# Designing an antibody Fv against a Cytobacillus DUF7662 domain

The target is a DUF7662 domain-containing protein from Cytobacillus: MSNRNSKYEPLQNFLKFQKTKSIKMTFFEVEDILGFTLPKSAYEHEAWWDKSDSHTQSFAWKNAHFIAKPNLKEKKVEFVKHIED

The starting design is an antibody Fv: VH: DVQLQESGPSLVKPSQTLSLTCSVTGDSIGNVFWSWIRKFPGNRLEYMGFVYQDGSAEYNPSLKSRISITRDTSKNQYYLDLNSVTTEDTATYYCANFLGDYWGQGTLVTVSA VL: DIVLTQSPATLSVTPGNSVSLSCRASQSVSFFLHWYQQKSHESPRLLIKYIPMSASGIPSRFSGSGSGTDFTLSINSVETEDFGMYFCQQRVDGSFTFGGGTKLEIK

Backbone model:
């Protein structure tokens, strides 16, 4: 399957292996896992991190059953385990 | 398949600049980060730095004053320049993708008078 | 300035036995710790790319574990192709420091 978020797949794989309910990461730590820089919109807009199916990057945390809670001022994101109802 | 290959001189005199090329096939270097690592005699590894996809770079602080990592996306190559070398810079030099999944074969560079 | 200390420096093992290699960090590296294997005349091979995640194509006999500052690479039922050097690497600060290595050799 040529998957729809292949460049973000390293983040998905990392999150799938996590045992905790919450993981806080800096944007650079996310970039370290990905091997490329996040786009400007990730740094500037909380909407980039939302659960929208139209955002291919969102499948990286959604498929691992997390939601992303960004803190743009600190350049950090918290991934919180969440199973959709 | 991604492949990386180092090329450049095997012998460099002290005080000169060591210049190496990494040629990448099987992927575009403009989309991800790329690294240089070296291995000293005695099996000690040192991470030297990496280049971002926009062409800017980050360096190991121990090398920051004399290292430059650059790239040419049209040739799908990235480069290492290490200035003012001494015999302490004798090592096998590797290029690798940032994630560490793909490595070149390594090239031994000897610094001697 | 994060220092990684690997122990033992040399570990002798009979094929078929299991071993554990230690890596200790001078301060917490969270989950940003990798393990590499390097055999003679070969390039490094990524084994574990964040605790506990295995790299693609790595045999299941290799596993990584640990917390905080103490990390372990376990090799269950060592095979003859496993002998060589093993390095840990932290990726939290700008130096991306490697440990000094553990040599795994035949007993």
């Amino acid at each position: 399957m040529s998957n729809r978020n292949s460049k973000y797949e390293p983040l998905q794989n990392f999150l799938k292996f996590q045992k905790t309910k919450s993981i806080k990461m800096t944007f650079f730590e996310v970039e370290d896992i990905l091997g490329f820089t996040l786009p400007k919109s990730a740094y500037e807009h909380e909407a980039w991190w939302d659960k929208s199916d139209s955002h291919t990057q969102s499948f990286a945390w959604k498929n691992a059953h997390f939601i992303a809670k960004p803190n743009l001022k600190e350049k950090k994101v918290e991934f919180v385990k969440h199973i959709e109802d | 398949d991604v492949q990386l290959q180092e090329s450049g001189p095997s012998l460099v005199k002290p005080s000169q600049t060591l210049s190496l090329t990494c040629s990448v096939t099987g992927d575009s270097i403009g989309n991800v980060f790329w690294s240089w690592i070296r291995k000293f005699p005695g099996n000690r590894l040192e991470y030297m730095g990496f280049v971002y996809q926009d062409g800017s770079a980050e360096y190991n602080p121990s090398l920051k004053s004399r290292i430059s990592i650059t790239r040419d996306t049209s040739k799908n190559q990235y480069y290492l320049d290490l200035n003012s070398v001494t015999t302490e810079d004798t090592a096998t030099y590797y290029c690798a993708n940032f994630l560490g999944d793909y490595w070149g074969q390594g090239t031994l560079v000897t610094v001697s008078a | 300035d994060i220092v990684l200390t690997q122990s033992p420096a040399t570990l002798s093992v009979t094929p078929g036995n299991s071993v554990s290699l230690s890596c200790r960090a001078s301060q917490s590296v969270s989950f940003f710790l990798h393990w590499y294997q390097q055999k003679s005349h070969e390039s490094p091979r990524l084994l574990i790319k964040y605790i506990p995640m295995s790299a693609s194509g790595i045999p299941s006999r290799f596993s990584g574990s640990g917390s905080g500052t103490d990390f372990t690479l376990s090799i269950n039922s060592v095979e003859t192709e496993d002998f060589g050097m093993y390095f840990c690497q932290q990726r939290v600060d700008g130096s991306f420091t490697f440990g000094g290595g553990t040599k795994l050799e035949i007993k």

The site centers on a target helix carrying F28, the acidic E29, E31 and D32, and I33, followed by a loop of G35, F36 and T37. Alongside lie the target's strand from I23 to M25 and a helix bearing N13, F14 and F17. At the start, VH mainly covers the loop while VL lies across the helices and strand.

Every structure and effect on binding here comes from computation, not experiment. Binder residues are marked VH or VL and numbered sequentially along each chain, and each mutant is made from the best design so far.

Mutant 1 is VH Q53T. This CDR-H2 glutamine rests against target F36 and T37 and hydrogen-bonds to the T37 backbone. Our model estimates that the edit leaves binding about the same, so it is not kept. Threonine touches only F36, while VL M53 picks up target F14. Either the lost hydrogen bond is worth little, or the new contact may offset it.

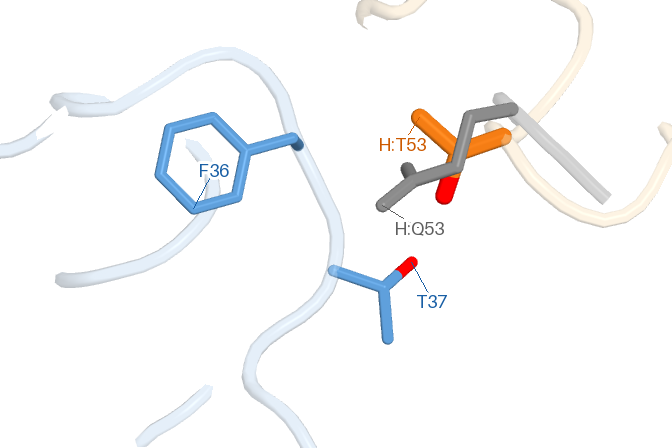
VH Q53T beside target F36 and T37, with the old side chain gray, the new one orange and target residues blue. The close-ups each come from a single predicted structure, whose polar contacts are dashed; the text goes by what most predictions agree on, which may be fewer bonds.

Mutant 2 is VH F33R. The CDR-H1 phenylalanine lies along target G35, F36 and T37, and its backbone hydrogen-bonds to that of G35. The predicted verdict is neutral, and phenylalanine stays. Arginine retains the backbone bond and the contacts with G35 and F36, adding a salt bridge to target E31 and a hydrogen bond to T37. These polar contacts may roughly repay the loss of the ring.

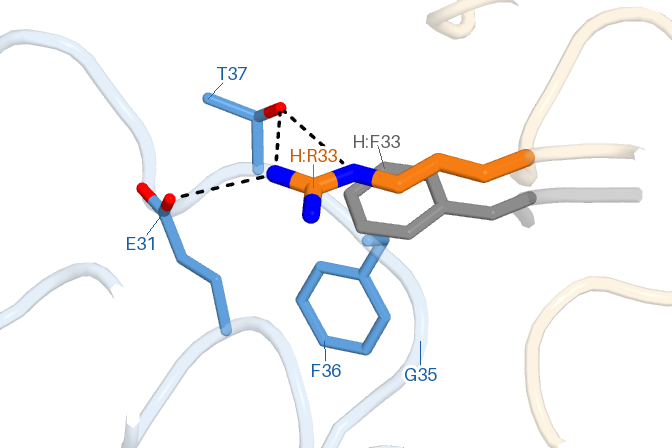
VH F33R with target E31, G35, F36 and T37.

Mutant 3 is VL R91E. This CDR-L3 arginine sits against target D32 and forms a salt bridge with it. The modeled complex suggests that the edit loosens binding, so it is dropped. No reliable pose emerges, but swapping a salt bridge for neighboring negative charges is a likely cause.

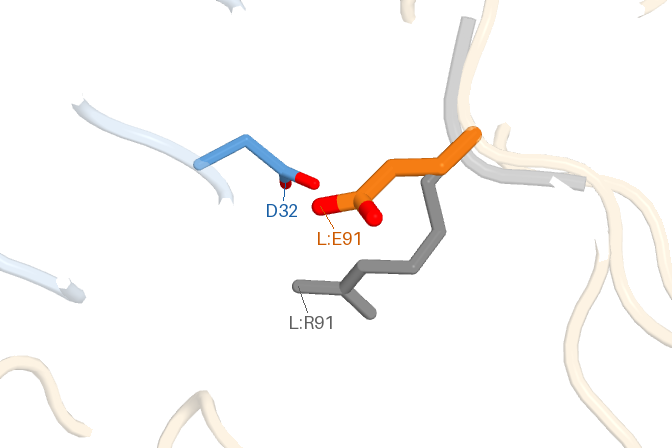
VL R91E laid onto the earlier design's pose, beside target D32.

Mutant 4 is VH L99F. The CDR-H3 leucine contacts target G35. Our model estimates that the edit diminishes binding, and leucine stays. The mutant's contacts are uncertain. Glycine lets a partner come close to the backbone, so there may be too little room for a rigid ring.

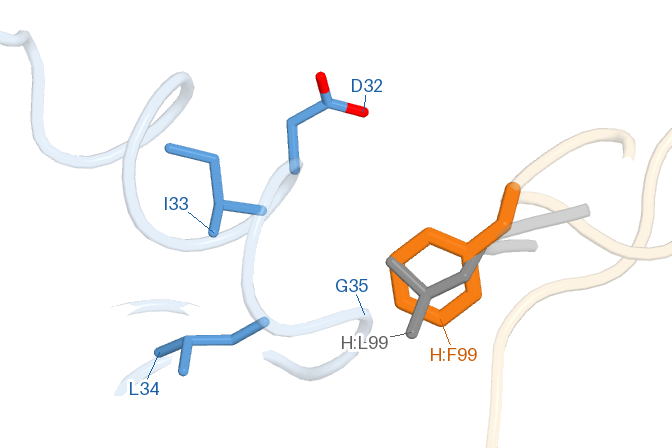
VH L99F with target D32, I33, L34 and G35.

Mutant 5 is VL R91P, again replacing the arginine paired with target D32. The predicted verdict is a large loss, and the edit is discarded. The mutant cannot be placed with confidence. Proline offers no charge and restricts the backbone, so it may distort CDR-L3 as well as remove the salt bridge.

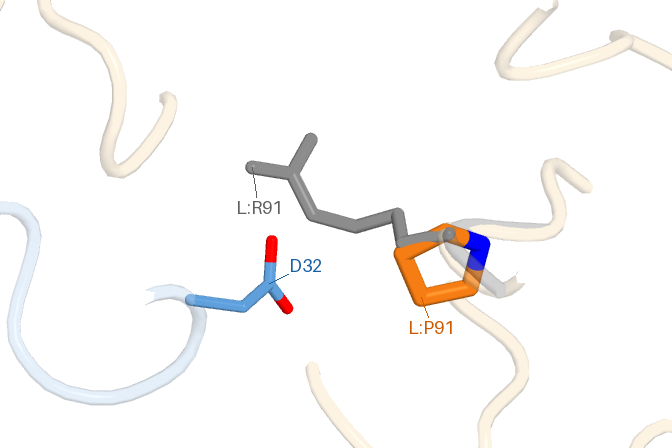
VL R91P laid onto the earlier design's pose, beside target D32.

Mutant 6 is VL R91K, at the same salt bridge to target D32. The modeled complex suggests looser binding than in the best design so far, so arginine remains. Again the pose is uncertain. Positive charge alone seems insufficient: D32 may need the reach and flat, hydrogen-bonding guanidinium group of arginine.

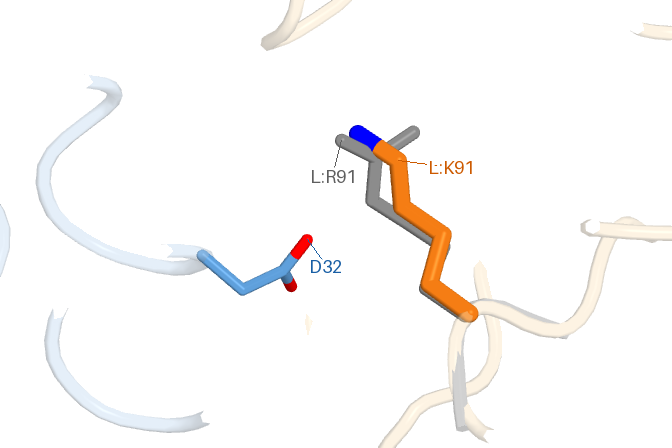
VL R91K laid onto the earlier design's pose, beside target D32.

Mutant 7 is VH F98L. This CDR-H3 ring leans on target D32. Our model estimates little change in binding, and the edit is not kept. Leucine only grazes D32, and the hydrogen bonds from VH F33 and VH Q53 to the target loop disappear. The contacts do not explain why this costs so little.

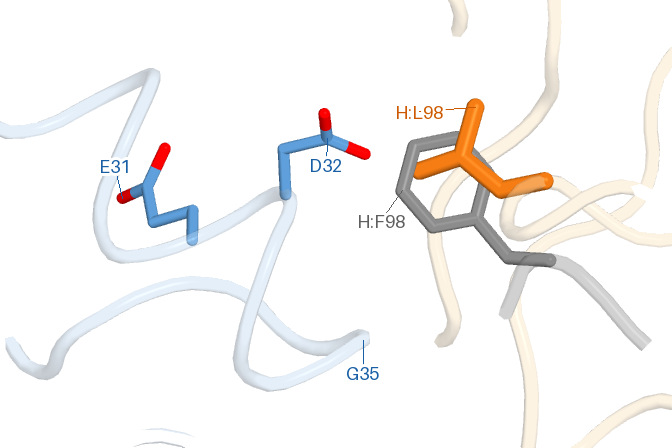
VH F98L with target E31, D32 and G35.

Mutant 8 is VL Y50R. The CDR-L2 tyrosine nestles against target F14 and I33 and hydrogen-bonds to both the backbone and side chain of target D32. The computed verdict is a loss, so tyrosine stays. There is no dependable pose to inspect. Arginine could in principle pair with D32, but it probably cannot replace a ring that fits hydrophobic neighbors while positioning a hydroxyl.

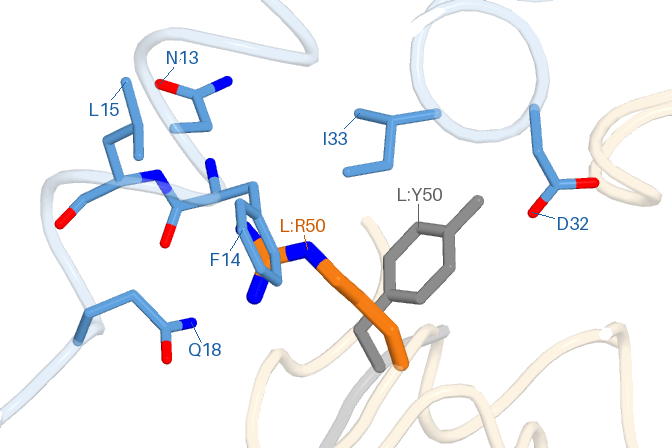
VL Y50R laid onto the earlier design's pose, among target residues including F14, D32 and I33.

Mutant 9 is VL S30R. This CDR-L1 serine has no consistent contact with the target. The modeled complex suggests that the edit tightens binding, and it becomes the best design so far. Arginine forms a salt bridge with target E29 and a hydrogen bond to the backbone of target K24. Nearby, VL M53 gains target F14 and VL F32 loses target I33. The likely benefit is that a long, positive side chain reaches partners that serine cannot.

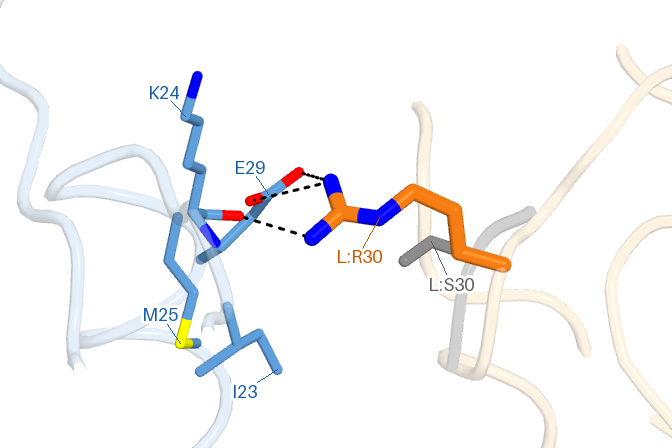
VL S30R with target I23, K24, M25 and E29.

Mutant 10 is VL F96A. In the best design so far, this CDR-L3 ring only brushes target F28 and D32. Our model estimates that binding is essentially unchanged, and the edit is left behind. Alanine makes no lasting contact, while VL F32 now touches target D32. The ring probably contributes little here.

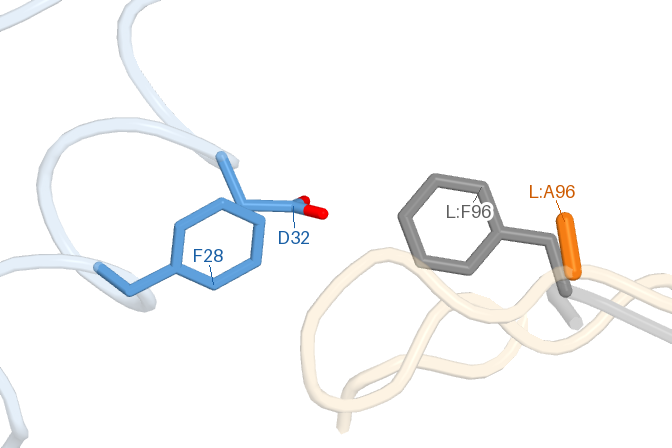
VL F96A with target F28 and D32.

Mutant 11 is VH F33D, replacing the ring along target G35, F36 and T37. The predicted verdict is a large loss, and phenylalanine stays. Aspartate keeps the backbone bond to G35, touches F36 and hydrogen-bonds to the T37 backbone, but VH Q53 loses its hold on T37. Reduced packing and a negative charge near target E31 may both contribute.

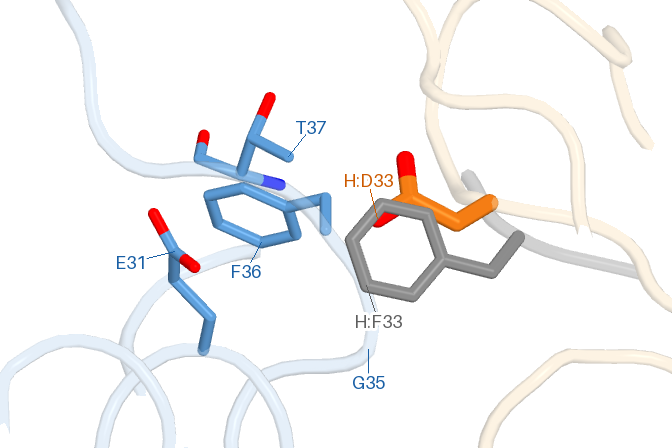
VH F33D with target E31, G35, F36 and T37.

Mutant 12 is VH Q53N. The glutamine now contacts target F36 and T37 and hydrogen-bonds to both the backbone and side chain of T37. The modeled complex suggests tighter binding, so the edit is carried forward with VL S30R. Asparagine keeps all those contacts, and VH Y52 settles against T37. A shorter amide may draw the loops closer and give up less flexibility on binding, while preserving the hydrogen bonding that threonine lost.

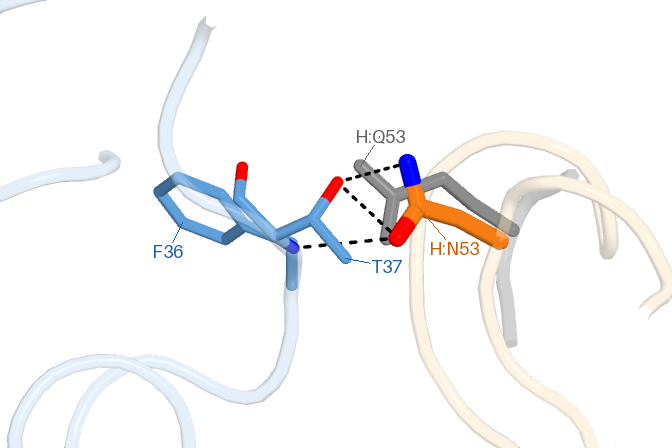
VH Q53N with target F36 and T37.

Mutant 13 is VH F33H. The phenylalanine at this stage touches target E31 as well as G35, F36 and T37. Our model estimates that the edit sharply diminishes binding, and it is dropped. Histidine keeps the loop contacts and backbone bond but misses E31, and VH L99 loses target L34. These modest changes hardly explain so large an effect. Perhaps the position needs the bulk of phenylalanine or arginine, which the smaller, polar histidine and aspartate lack.

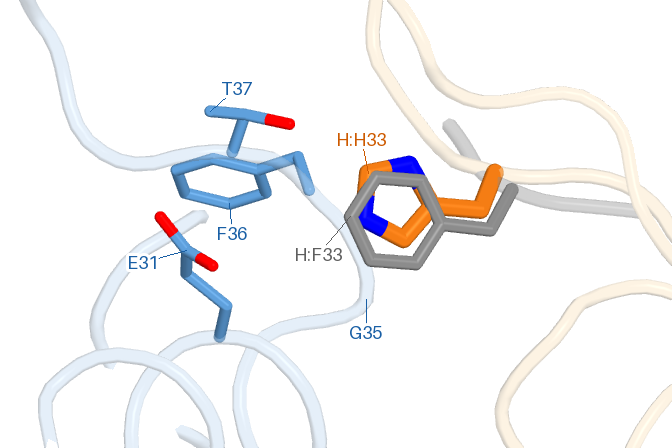
VH F33H with target E31, G35, F36 and T37.

Mutant 14 is VL G94K. This CDR-L3 glycine makes no stable contact with the target. The predicted verdict is a gain, and the edit joins the best design so far. Lysine lies against target F28, although VL F31 loses target I23 and VH L99 loses target L34. No salt bridge appears, so the benefit may come from lysine's long side chain covering the aromatic ring.

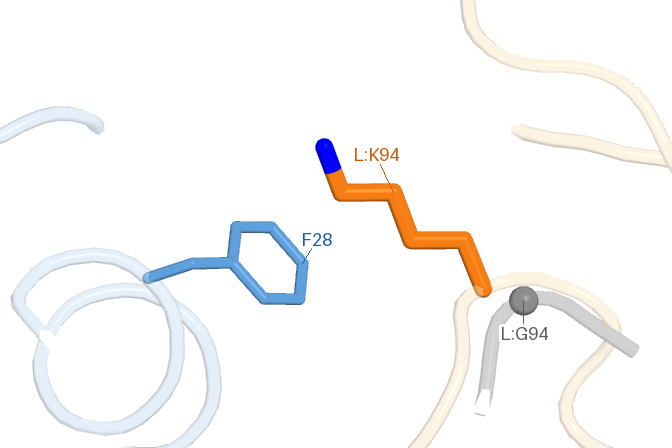
VL G94K with target F28.

Mutant 15 is VH F98Y. The phenylalanine now rests on target D32 and G35. The modeled complex suggests about the same binding, so phenylalanine remains. Tyrosine keeps both contacts and adds a hydrogen bond to D32, while VL R91 keeps its salt bridge but no longer sits snugly against that residue. With VL Y50 and VL R91 already engaged, D32 may have little to offer another donor.

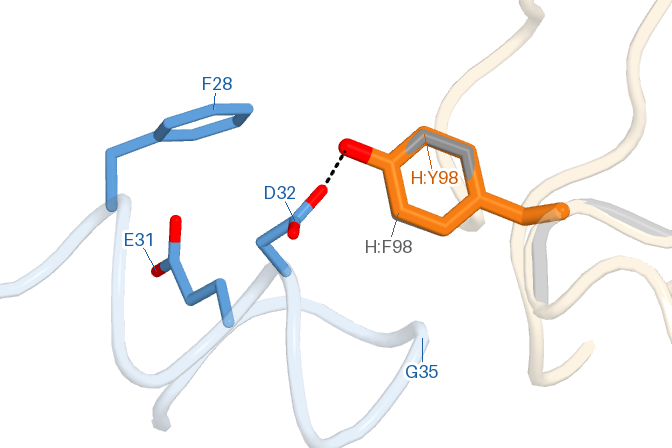
VH F98Y with target F28, E31, D32 and G35.

Mutant 16 is VL P52N. This CDR-L2 proline has no regular partner on the target. Our model estimates no real change in binding, and the edit is not kept. Asparagine reaches target F17, but neighboring VL M53 lets go of target N13, and contacts with target I23 and L34 return elsewhere. This looks like a reshuffling of minor contacts.

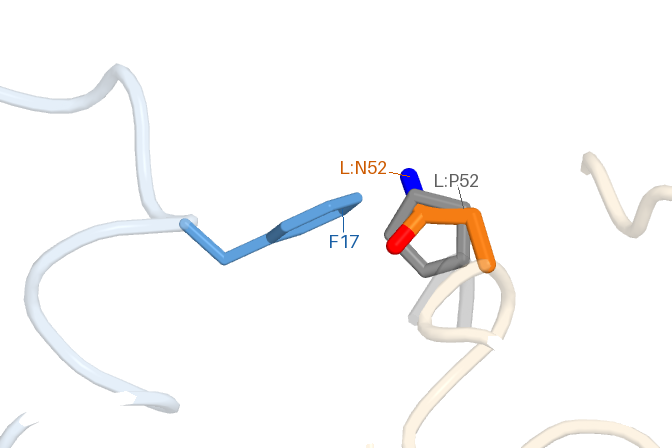
VL P52N with target F17.

Mutant 17 is VL M53Q. The CDR-L2 methionine spans target N13, F14 and F17. The computed verdict is neutral, and methionine stays. Glutamine holds N13 and F17 but loses F14, suggesting that a polar side chain of similar length serves about as well here.

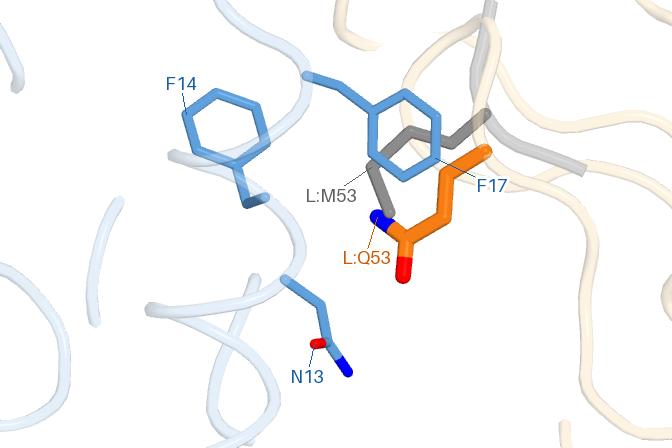
VL M53Q with target N13, F14 and F17.

The best design overall is VL S30R + VH Q53N + VL G94K, which has a confidently modeled interface and is predicted to bind far better than the start: VH: DVQLQESGPSLVKPSQTLSLTCSVTGDSIGNVFWSWIRKFPGNRLEYMGFVYNDGSAEYNPSLKSRISITRDTSKNQYYLDLNSVTTEDTATYYCANFLGDYWGQGTLVTVSA VL: DIVLTQSPATLSVTPGNSVSLSCRASQSVRFFLHWYQQKSHESPRLLIKYIPMSASGIPSRFSGSGSGTDFTLSINSVETEDFGMYFCQQRVDKSFTFGGGTKLEIK

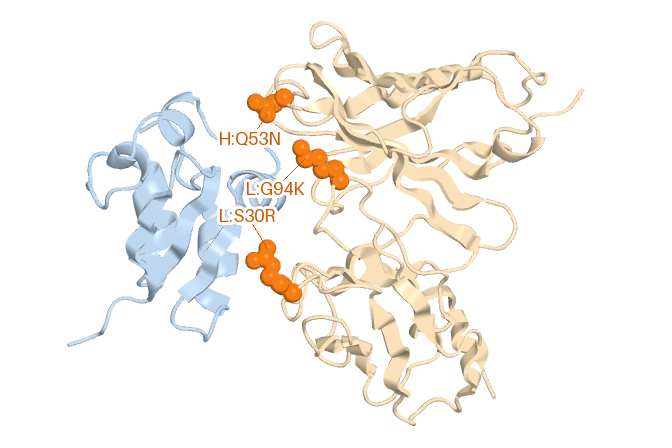
The whole final complex, with the target pale blue, the binder pale orange and the side chains that differ from the start as orange spheres.

The predictions favor a binder anchored on target D32, with arginine at VL 91 for the salt bridge and tyrosine at VL 50 for hydrogen bonding and contact with target F14 and I33. Along the target's G35 to T37 loop, they favor phenylalanine at VH 33 (arginine does about as well in the starting design), leucine at VH 99 and the short amide of asparagine at VH 53. They also reward long side chains at previously idle positions: arginine at VL 30 to reach target E29 and the K24 backbone, and lysine at VL 94 to cover target F28.

VH 98 and VL 52, 53 and 96 tolerate the edits tried without predicted benefit, so a new contact alone is no guarantee of a gain. The predictions argue against aspartate or histidine at VH 33, phenylalanine at VH 99, arginine at VL 50, and glutamate, proline or even lysine at VL 91.